# Design review: a minibinder against a Flavobacteriaceae STAS/SEC14 domain-containing protein

The starting design was a 74-residue helical minibinder that sat against a mostly helical face of a STAS/SEC14 domain-containing protein from Flavobacteriaceae. All structures and outcomes here were computed rather than measured, and real binding may differ.

Target sequence: MIHSLTNNLLAVHELDIGVFRFYPNLVISEIKEGTVVTFEKALPLFSIGMEYYDMDTSLVYISDRKNSYSIDPTLHMEAKEIFSNLIGYGVVAYNEMSRKIAALEQKFVACPMGVFNSLDEAKIWAQDLLK

Starting binder sequence: MSEEELEEEEEKGREKRLRKRLRKLLKQYEGLSEEQIERVIEKFIEKKKKSKNTNPDGVADLLMEIIEKVLESD

Predicted structure:
């Protein structure tokens, strides 16, 4: 089943840290291998997100973790301050180590979080949240 | 109220919300003082208004450039 959330791609942004696909209520990220994501490195992403999503737009973010990267876990709290409209944080993990890392991040994520084996599963979950 | 007056009021509201959001964002940037944050916001809003470029990548580059210049001048 084709998921309605990804029928209208707004843009693809290739940033220093990775590739970000923007849809009306969803962002899907693919971070580059070996990246250390800090607030300063994420600032362009936050700026771009503010152009697409006002505070009235419910938003889900999905991290498609095809590559290994690290993130300062406090970034989740900082992101929620700017995007209080974030209602879901999904992770697509392709191995057990990635799933364990996502579980540790959950302590810092201030909205519903899910960990999935595939992007399709994550999209279905996001669709249910946005209903 | 005319269509032009309604559009102007809506634009003022959008700008006010943008300033608020930018302030939240920039307060998290280590190394910027409160005075520097306000200077970044004012320069960004001014240049964004004069620019007809609505490309989010260009807007992000502009913000980063302004931050760098404010930090260098102080």
């Amino acid at each position: 089943m084709i998921h309605s959330l990804t029928n209208n791609l707004l843009a693809v942004h290739e940033l220093d840290i990775g590739v970000f696909r923007f849809y009306p209520n969803l962002v899907i990220s693919e971070i580059k291998e070996g990246t250390v994501v800090t607030f300063e490195k994420a600032l362009p992403l936050f700026s771009i997100g503010m152009e697409y999503y006002d505070m009235d737009t419910s938003l889900v973010y999905i991290s498609d973790r095809k590559n290994s990267y690290s993130i300062d876990p406090t970034l989740h709290m900082e992101a929620k301050e700017i995007f209080s409209n974030l209602i879901g944080y999904g992770v697509v993990a392709y191995n057990e180590m990635s799933r364990k890392i996502a579980a540790l991040e959950q302590k810092f994520v201030a909205c519903p979080m899910g960990v999935f084996n595939s992007l399709d599963e994550a999209k279905i979950w996001a669709q249910d949240l946005l209903k | 109220m005319s269509e032009e007056e309604l559009e102007e009021e809506e634009e003022k509201g959008r700008e006010k919300r943008l300033r608020k959001r930018l302030r939240k964002l920039l307060k998290q940037y280590e190394g910027l003082s409160e005075e520097q944050i306000e200077r970044v916001i004012e320069k960004f809003i001014e240049k964004k208004k004069k620019s007809k470029n609505t490309n989010p990548d260009g807007v992000a580059d502009l913000l980063m450039e302004i931050i760098e210049k404010v930090l260098e001048s102080d």

On binder helix 1, R21 lay against target M50, M55 and F83 and hydrogen-bonded to the backbone of target Y53 and I82. Binder L22, L25, Q28 and the loop residue Y29 covered a largely hydrophobic patch including target F39, L43, F46 and M50. From helix 2, binder K48 formed a salt bridge with target E51. On helix 3, binder P56, D57, V59, A60 and M64 met a surface running from target H13 and E51 to L43 and P44.

Each design made substitutions in the parent, meaning the best binder up to that point.

## K48E and A60P

Once K48E and A60P were introduced, the binder was predicted to bind far more loosely. No reliable pose emerged, so explanations rest on the parent. Glutamate at binder position 48 would face the like charge of target E51, while proline could distort helix 3 where alanine had rested on target P44 and I48. Either could have been responsible.

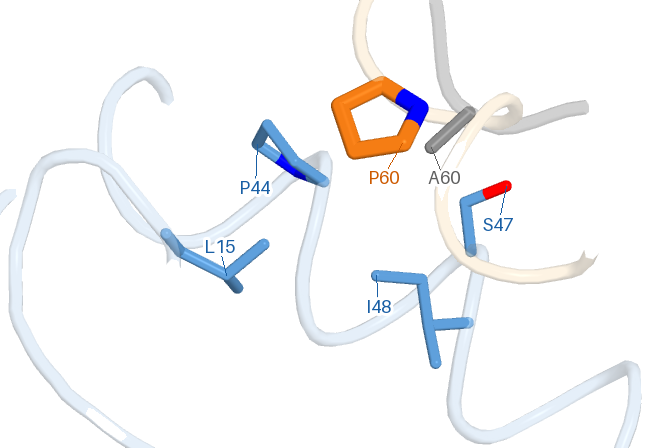
A60P laid onto the parent's pose near target P44, S47 and I48, with the old side chain gray, the new one orange and target residues blue. Here and below, any dashes link polar atoms that lie close in one sampled model; the text follows the consensus of the predictions, so the two can differ.

## V59L

Applied to the parent, V59L favored predicted binding, and this design became the new parent. Both valine and leucine lay against target E51 from helix 3. Leucine may have covered the glutamate's aliphatic stem better, or helped through its greater preference for helices.

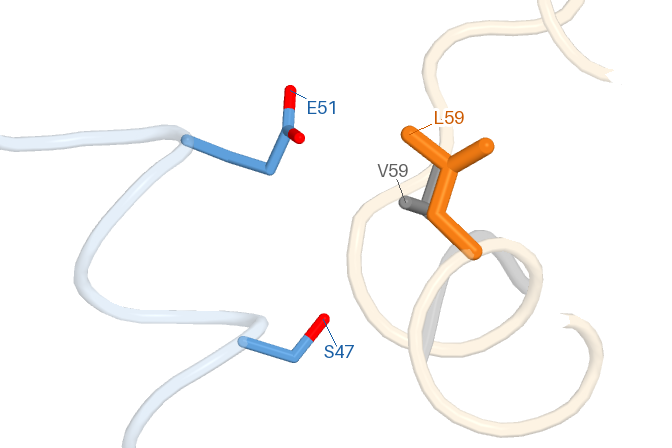
V59L beside target S47 and E51.

## K48N and L63M

The computed verdict on K48N with L63M was a large setback. The binder could not be placed with confidence. Short, neutral asparagine could not reproduce the salt bridge to target E51, and methionine put a more flexible chain where binder L63 had touched target L43. Their effects could not be separated.

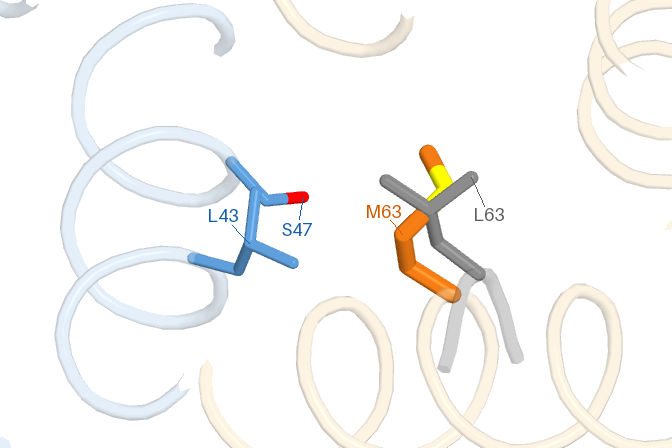
L63M near target L43 and S47.

## R21Q and L59Y

The prediction was that R21Q with L59Y greatly weakened binding. It offered no dependable pose. Glutamine shortened the binder side chain that had reached the backbone of target Y53 and I82, while tyrosine added a bulky ring where leucine had met target E51. Lost reach and crowding were both plausible causes.

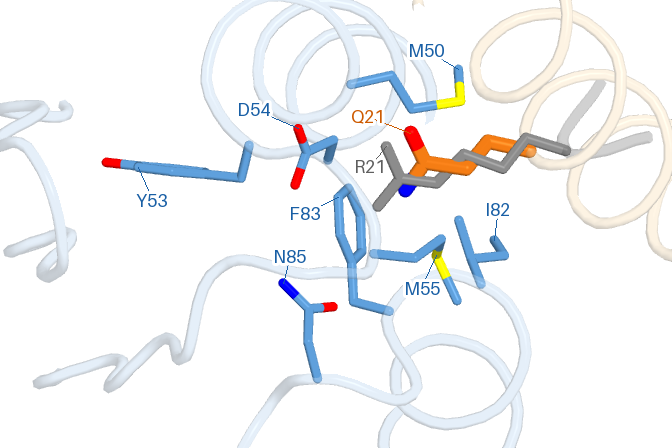
R21Q among target M50, Y53, M55, I82 and F83.

## Y29I and L71K

The modelled complex bearing Y29I and L71K was about as tight as the parent's, and neither substitution was kept. Isoleucine retained target L43 but gave up the tyrosine's contacts with target F39 and E40. Binder position 71 had no lasting contact in either form. Binder L25 and A60 lost some packing, perhaps offset by a new salt bridge from binder R17 to target D54 and a hydrogen bond from binder R21 to target N85.

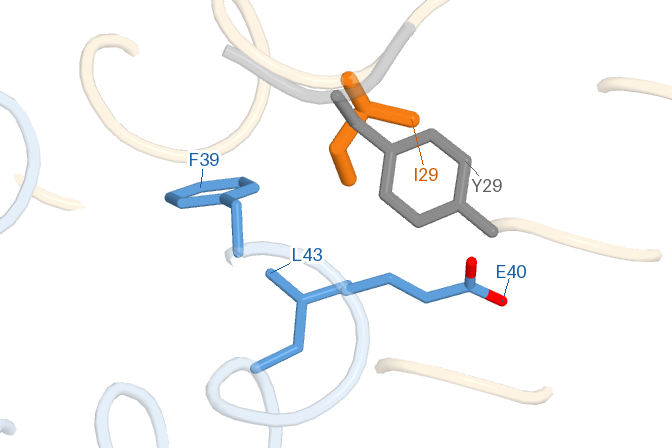
Y29I beside target F39, E40 and L43.

## R21M

Next came R21M, which sharply worsened predicted binding. Methionine touched target M50 and I82, but lost the arginine's backbone hydrogen bonds and its packing against target M55 and F83. Binder helix 3 also shed some contacts. The target's backbone here probably needed a hydrogen-bond donor, which a methionine side chain lacks.

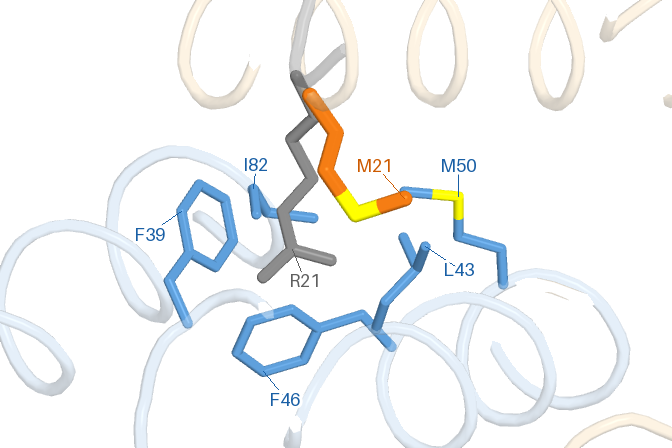
R21M, with the old binder laid onto the new pose, near target F46, M50 and I82.

## Y29F

With Y29F in place, the binder was expected to hold the target more loosely. Phenylalanine met target F39, E40 and L43 just as tyrosine had. Only the hydroxyl was gone, and the contacts did not explain the decline.

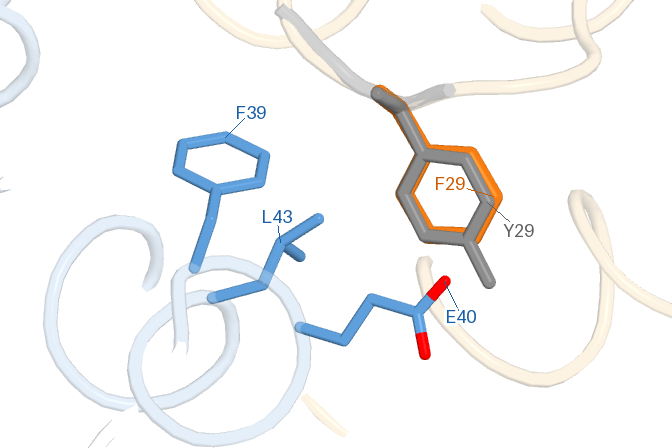
Y29F against target F39, E40 and L43.

## K24F and Q28K

Applied to the parent, K24F and Q28K strongly disfavored computed binding. Binder K28 kept the glutamine's packing against target F39 and E78 and added a salt bridge to target E81, which binder position 24 only grazed before and after. These contacts did not account for the loss. Trading a lysine for a largely unpacked aromatic ring beside an acidic residue may have been costly.

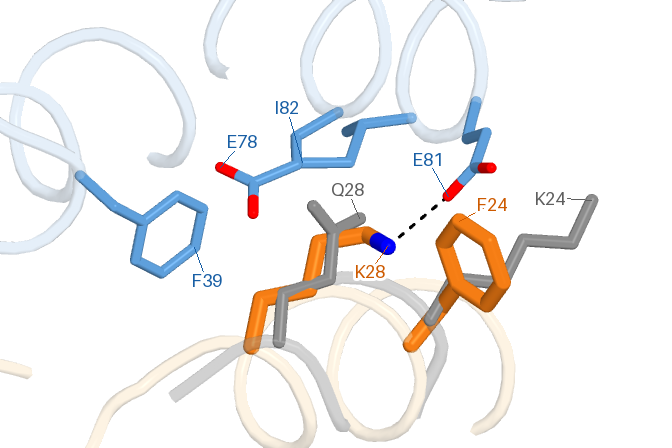
Q28K and K24F near target F39, E78, E81 and I82.

## R21M and S33T

R21M with S33T amounted to a large predicted setback. Binder loop position 33 made no stable target contact as either residue. Methionine reached target M50, I82 and F83, and binder R17 and L18 gained packing, but the backbone hydrogen bonds were again missing. As with R21M alone, hydrophobic contact apparently could not replace them.

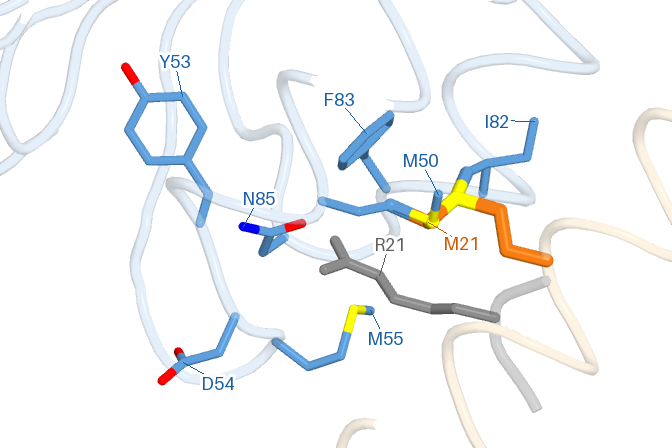
R21M among target M50, Y53, M55, I82 and F83.

## L25I and Y29L

The expectation for L25I with Y29L was much weaker binding. The binder's placement was uncertain. In the parent, L25 had nestled among target F39, L43, F46 and I82, with binder Y29 alongside. Isoleucine branches close to the backbone and may have fitted that patch poorly, though the loss of the neighboring ring could also have contributed.

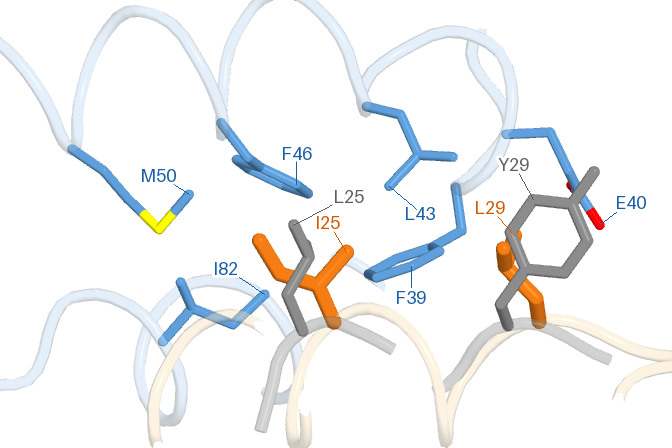
L25I and Y29L near target F39, E40, L43, F46 and I82.

## R21Q

The complex bearing R21Q alone was predicted to be about as tight as the parent's, so the parent stayed. Glutamine kept target M50 and M55 and the hydrogen bond to the backbone of target I82, while losing target Y53 and F83. Binder R17 gained a salt bridge to target D54. Set beside methionine, this suggested that hydrogen bonding mattered more than charge at binder position 21. It also pointed to L59Y as the likelier problem in the earlier pairing.

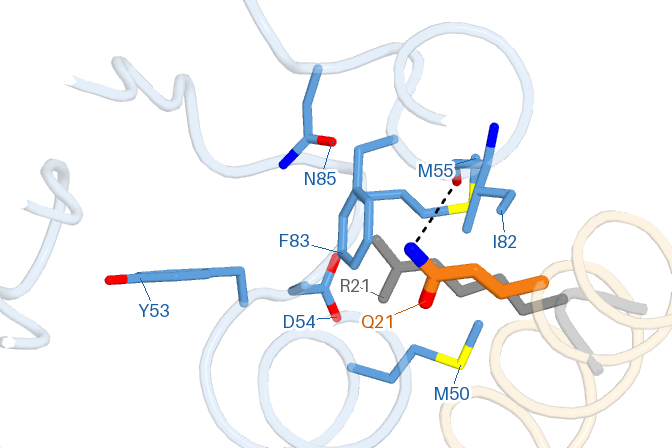
R21Q beside target M50, D54, M55 and I82.

## R21H and A60E

Another design combined R21H and A60E, which made modelled binding far worse. No trustworthy pose was found. Histidine lacks the reach that had let arginine bond to the target backbone, and glutamate brought bulk and charge to alanine's nonpolar seat on target P44 and I48. Either could have disrupted the fit.

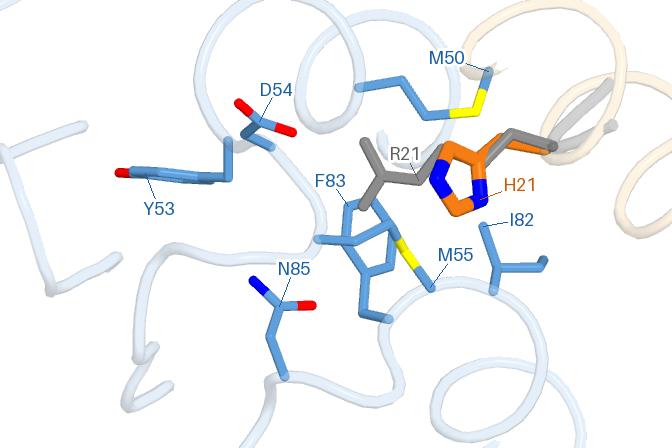
R21H laid onto the parent's pose near target M50, Y53, M55 and I82.

## A60T

Once A60T was made, the binder was predicted to bind far more loosely. This substitution alone left it without a well-defined pose. Alanine's methyl group had sat against target P44 and I48, probably too closely to admit a branched, polar threonine, which also suits helices less well.

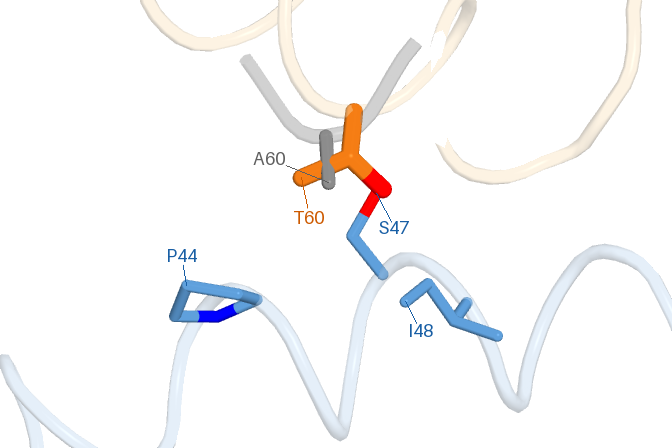
A60T near target P44, S47 and I48.

## L59F

In the parent, L59F heavily disfavored predicted binding. No convincing arrangement of the complex remained. Since leucine had improved on valine beside target E51 and both designs with an aromatic residue there had fared badly, the site seemed to accept a longer aliphatic chain but not a rigid ring.

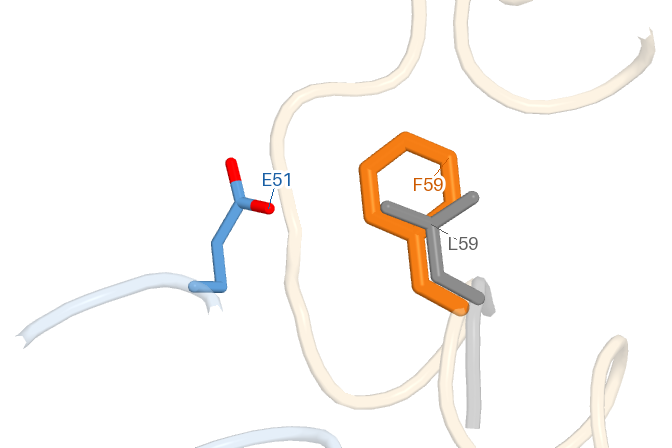
L59F beside target E51.

## L25M and Y29V

The computed result for L25M with Y29V was an improvement, and both were carried forward. Methionine kept target L43, F46 and I82 and exchanged target F39 for M50. Valine held only target L43, releasing target F39 and E40. Elsewhere, binder R17 gained a salt bridge to target D54 and packing against target M55, while binder L63 left target L43. A flexible methionine and a smaller loop residue may together have let helix 1 settle toward the target's D54 loop.

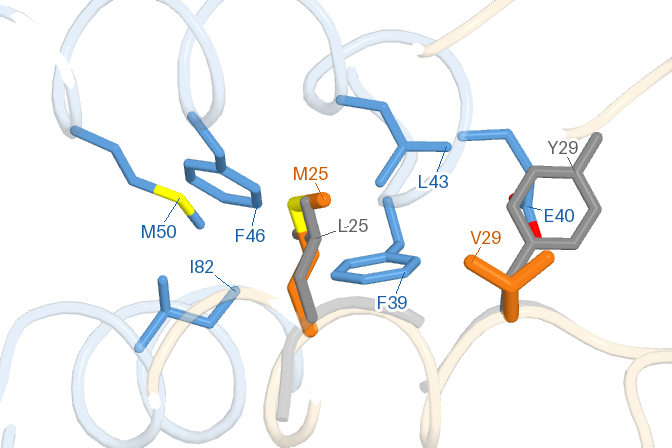
L25M and Y29V among target F39, L43, F46, M50 and I82.

## Q28I and K48R

The prediction was that Q28I with K48R left binding essentially unchanged, and the pair was not kept. Isoleucine still lay against target F39 and E78 but lost the glutamine's hydrogen bond to the latter's backbone. Arginine preserved the salt bridge to target E51, suggesting that either positive side chain could serve.

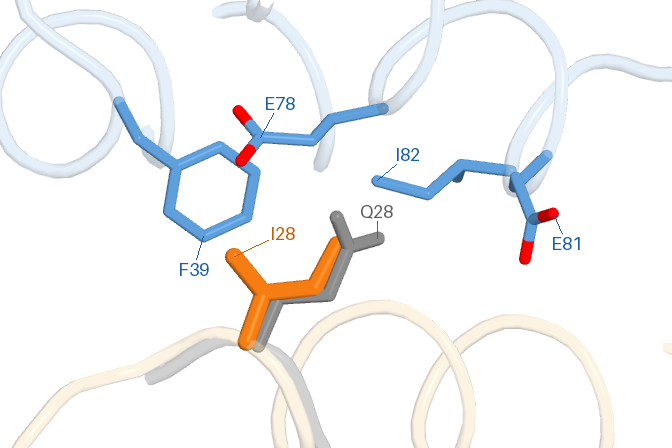
Q28I near target F39, E78 and E81.

## Q28K and D57G

The modelled complex bearing Q28K and D57G was tighter than the parent's, and both substitutions were kept. Lysine retained packing against target F39 and E78 and traded the backbone hydrogen bond for a salt bridge to target E81. Glycine gave up the aspartate's hydrogen bond to target H13 and only brushed target H13 and I48. Both made the binder more positive opposite an acidic surface, which may have helped. The same salt bridge had appeared in the unfavorable K24F design, however, so Q28K could not take sole credit.

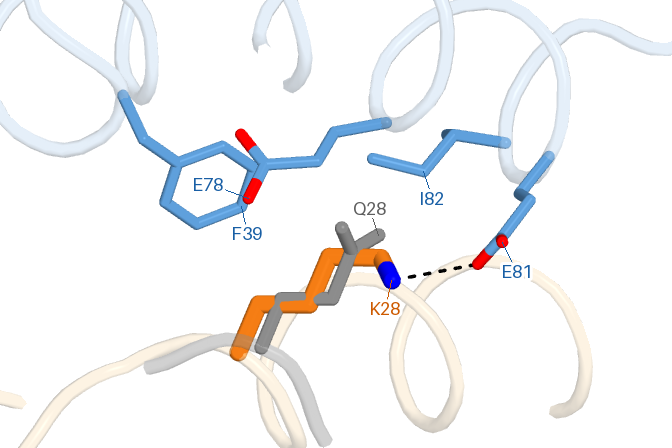
Q28K beside target F39, E78 and E81.

## The final design and what the predictions favored

The best design carried L25M, Q28K, Y29V, D57G and V59L. It was predicted to bind far better than the start, with a confidently modelled interface.

Final binder sequence: MSEEELEEEEEKGREKRLRKRLRKMLKKVEGLSEEQIERVIEKFIEKKKKSKNTNPGGLADLLMEIIEKVLESD

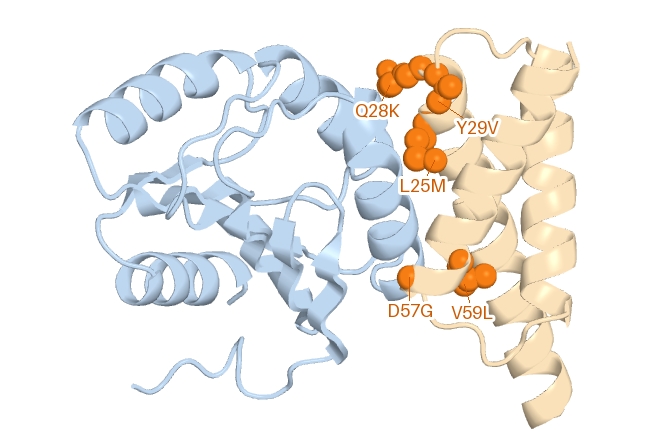
The whole final complex, with the target pale blue, the binder pale orange and side chains that differ from the start as orange spheres.

The predictions favored a hydrophobic center with polar contacts around it. Binder position 21 did best with a long hydrogen-bond donor, arginine or glutamine, reaching the backbone of target I82. The patch of target L43, F46, M50 and I82 suited methionine at binder position 25, paired with valine at 29. On binder helix 3, the preferred residues were leucine at 59, against target E51, and a small alanine at 60, against target P44 and I48. Binder L22, P56 and M64 also supplied packing but were never varied.

At the rim, binder R17, K28 and K48 paired with target D54, E81 and E51, respectively, although a new salt bridge did not guarantee a gain. The predictions argued against methionine at binder position 21, phenylalanine at 29, aromatic rings at 59 and larger residues at 60. Removing the positive charge at binder position 48 also looked unfavorable, as did K24F and L25I, but these were seen only alongside other substitutions.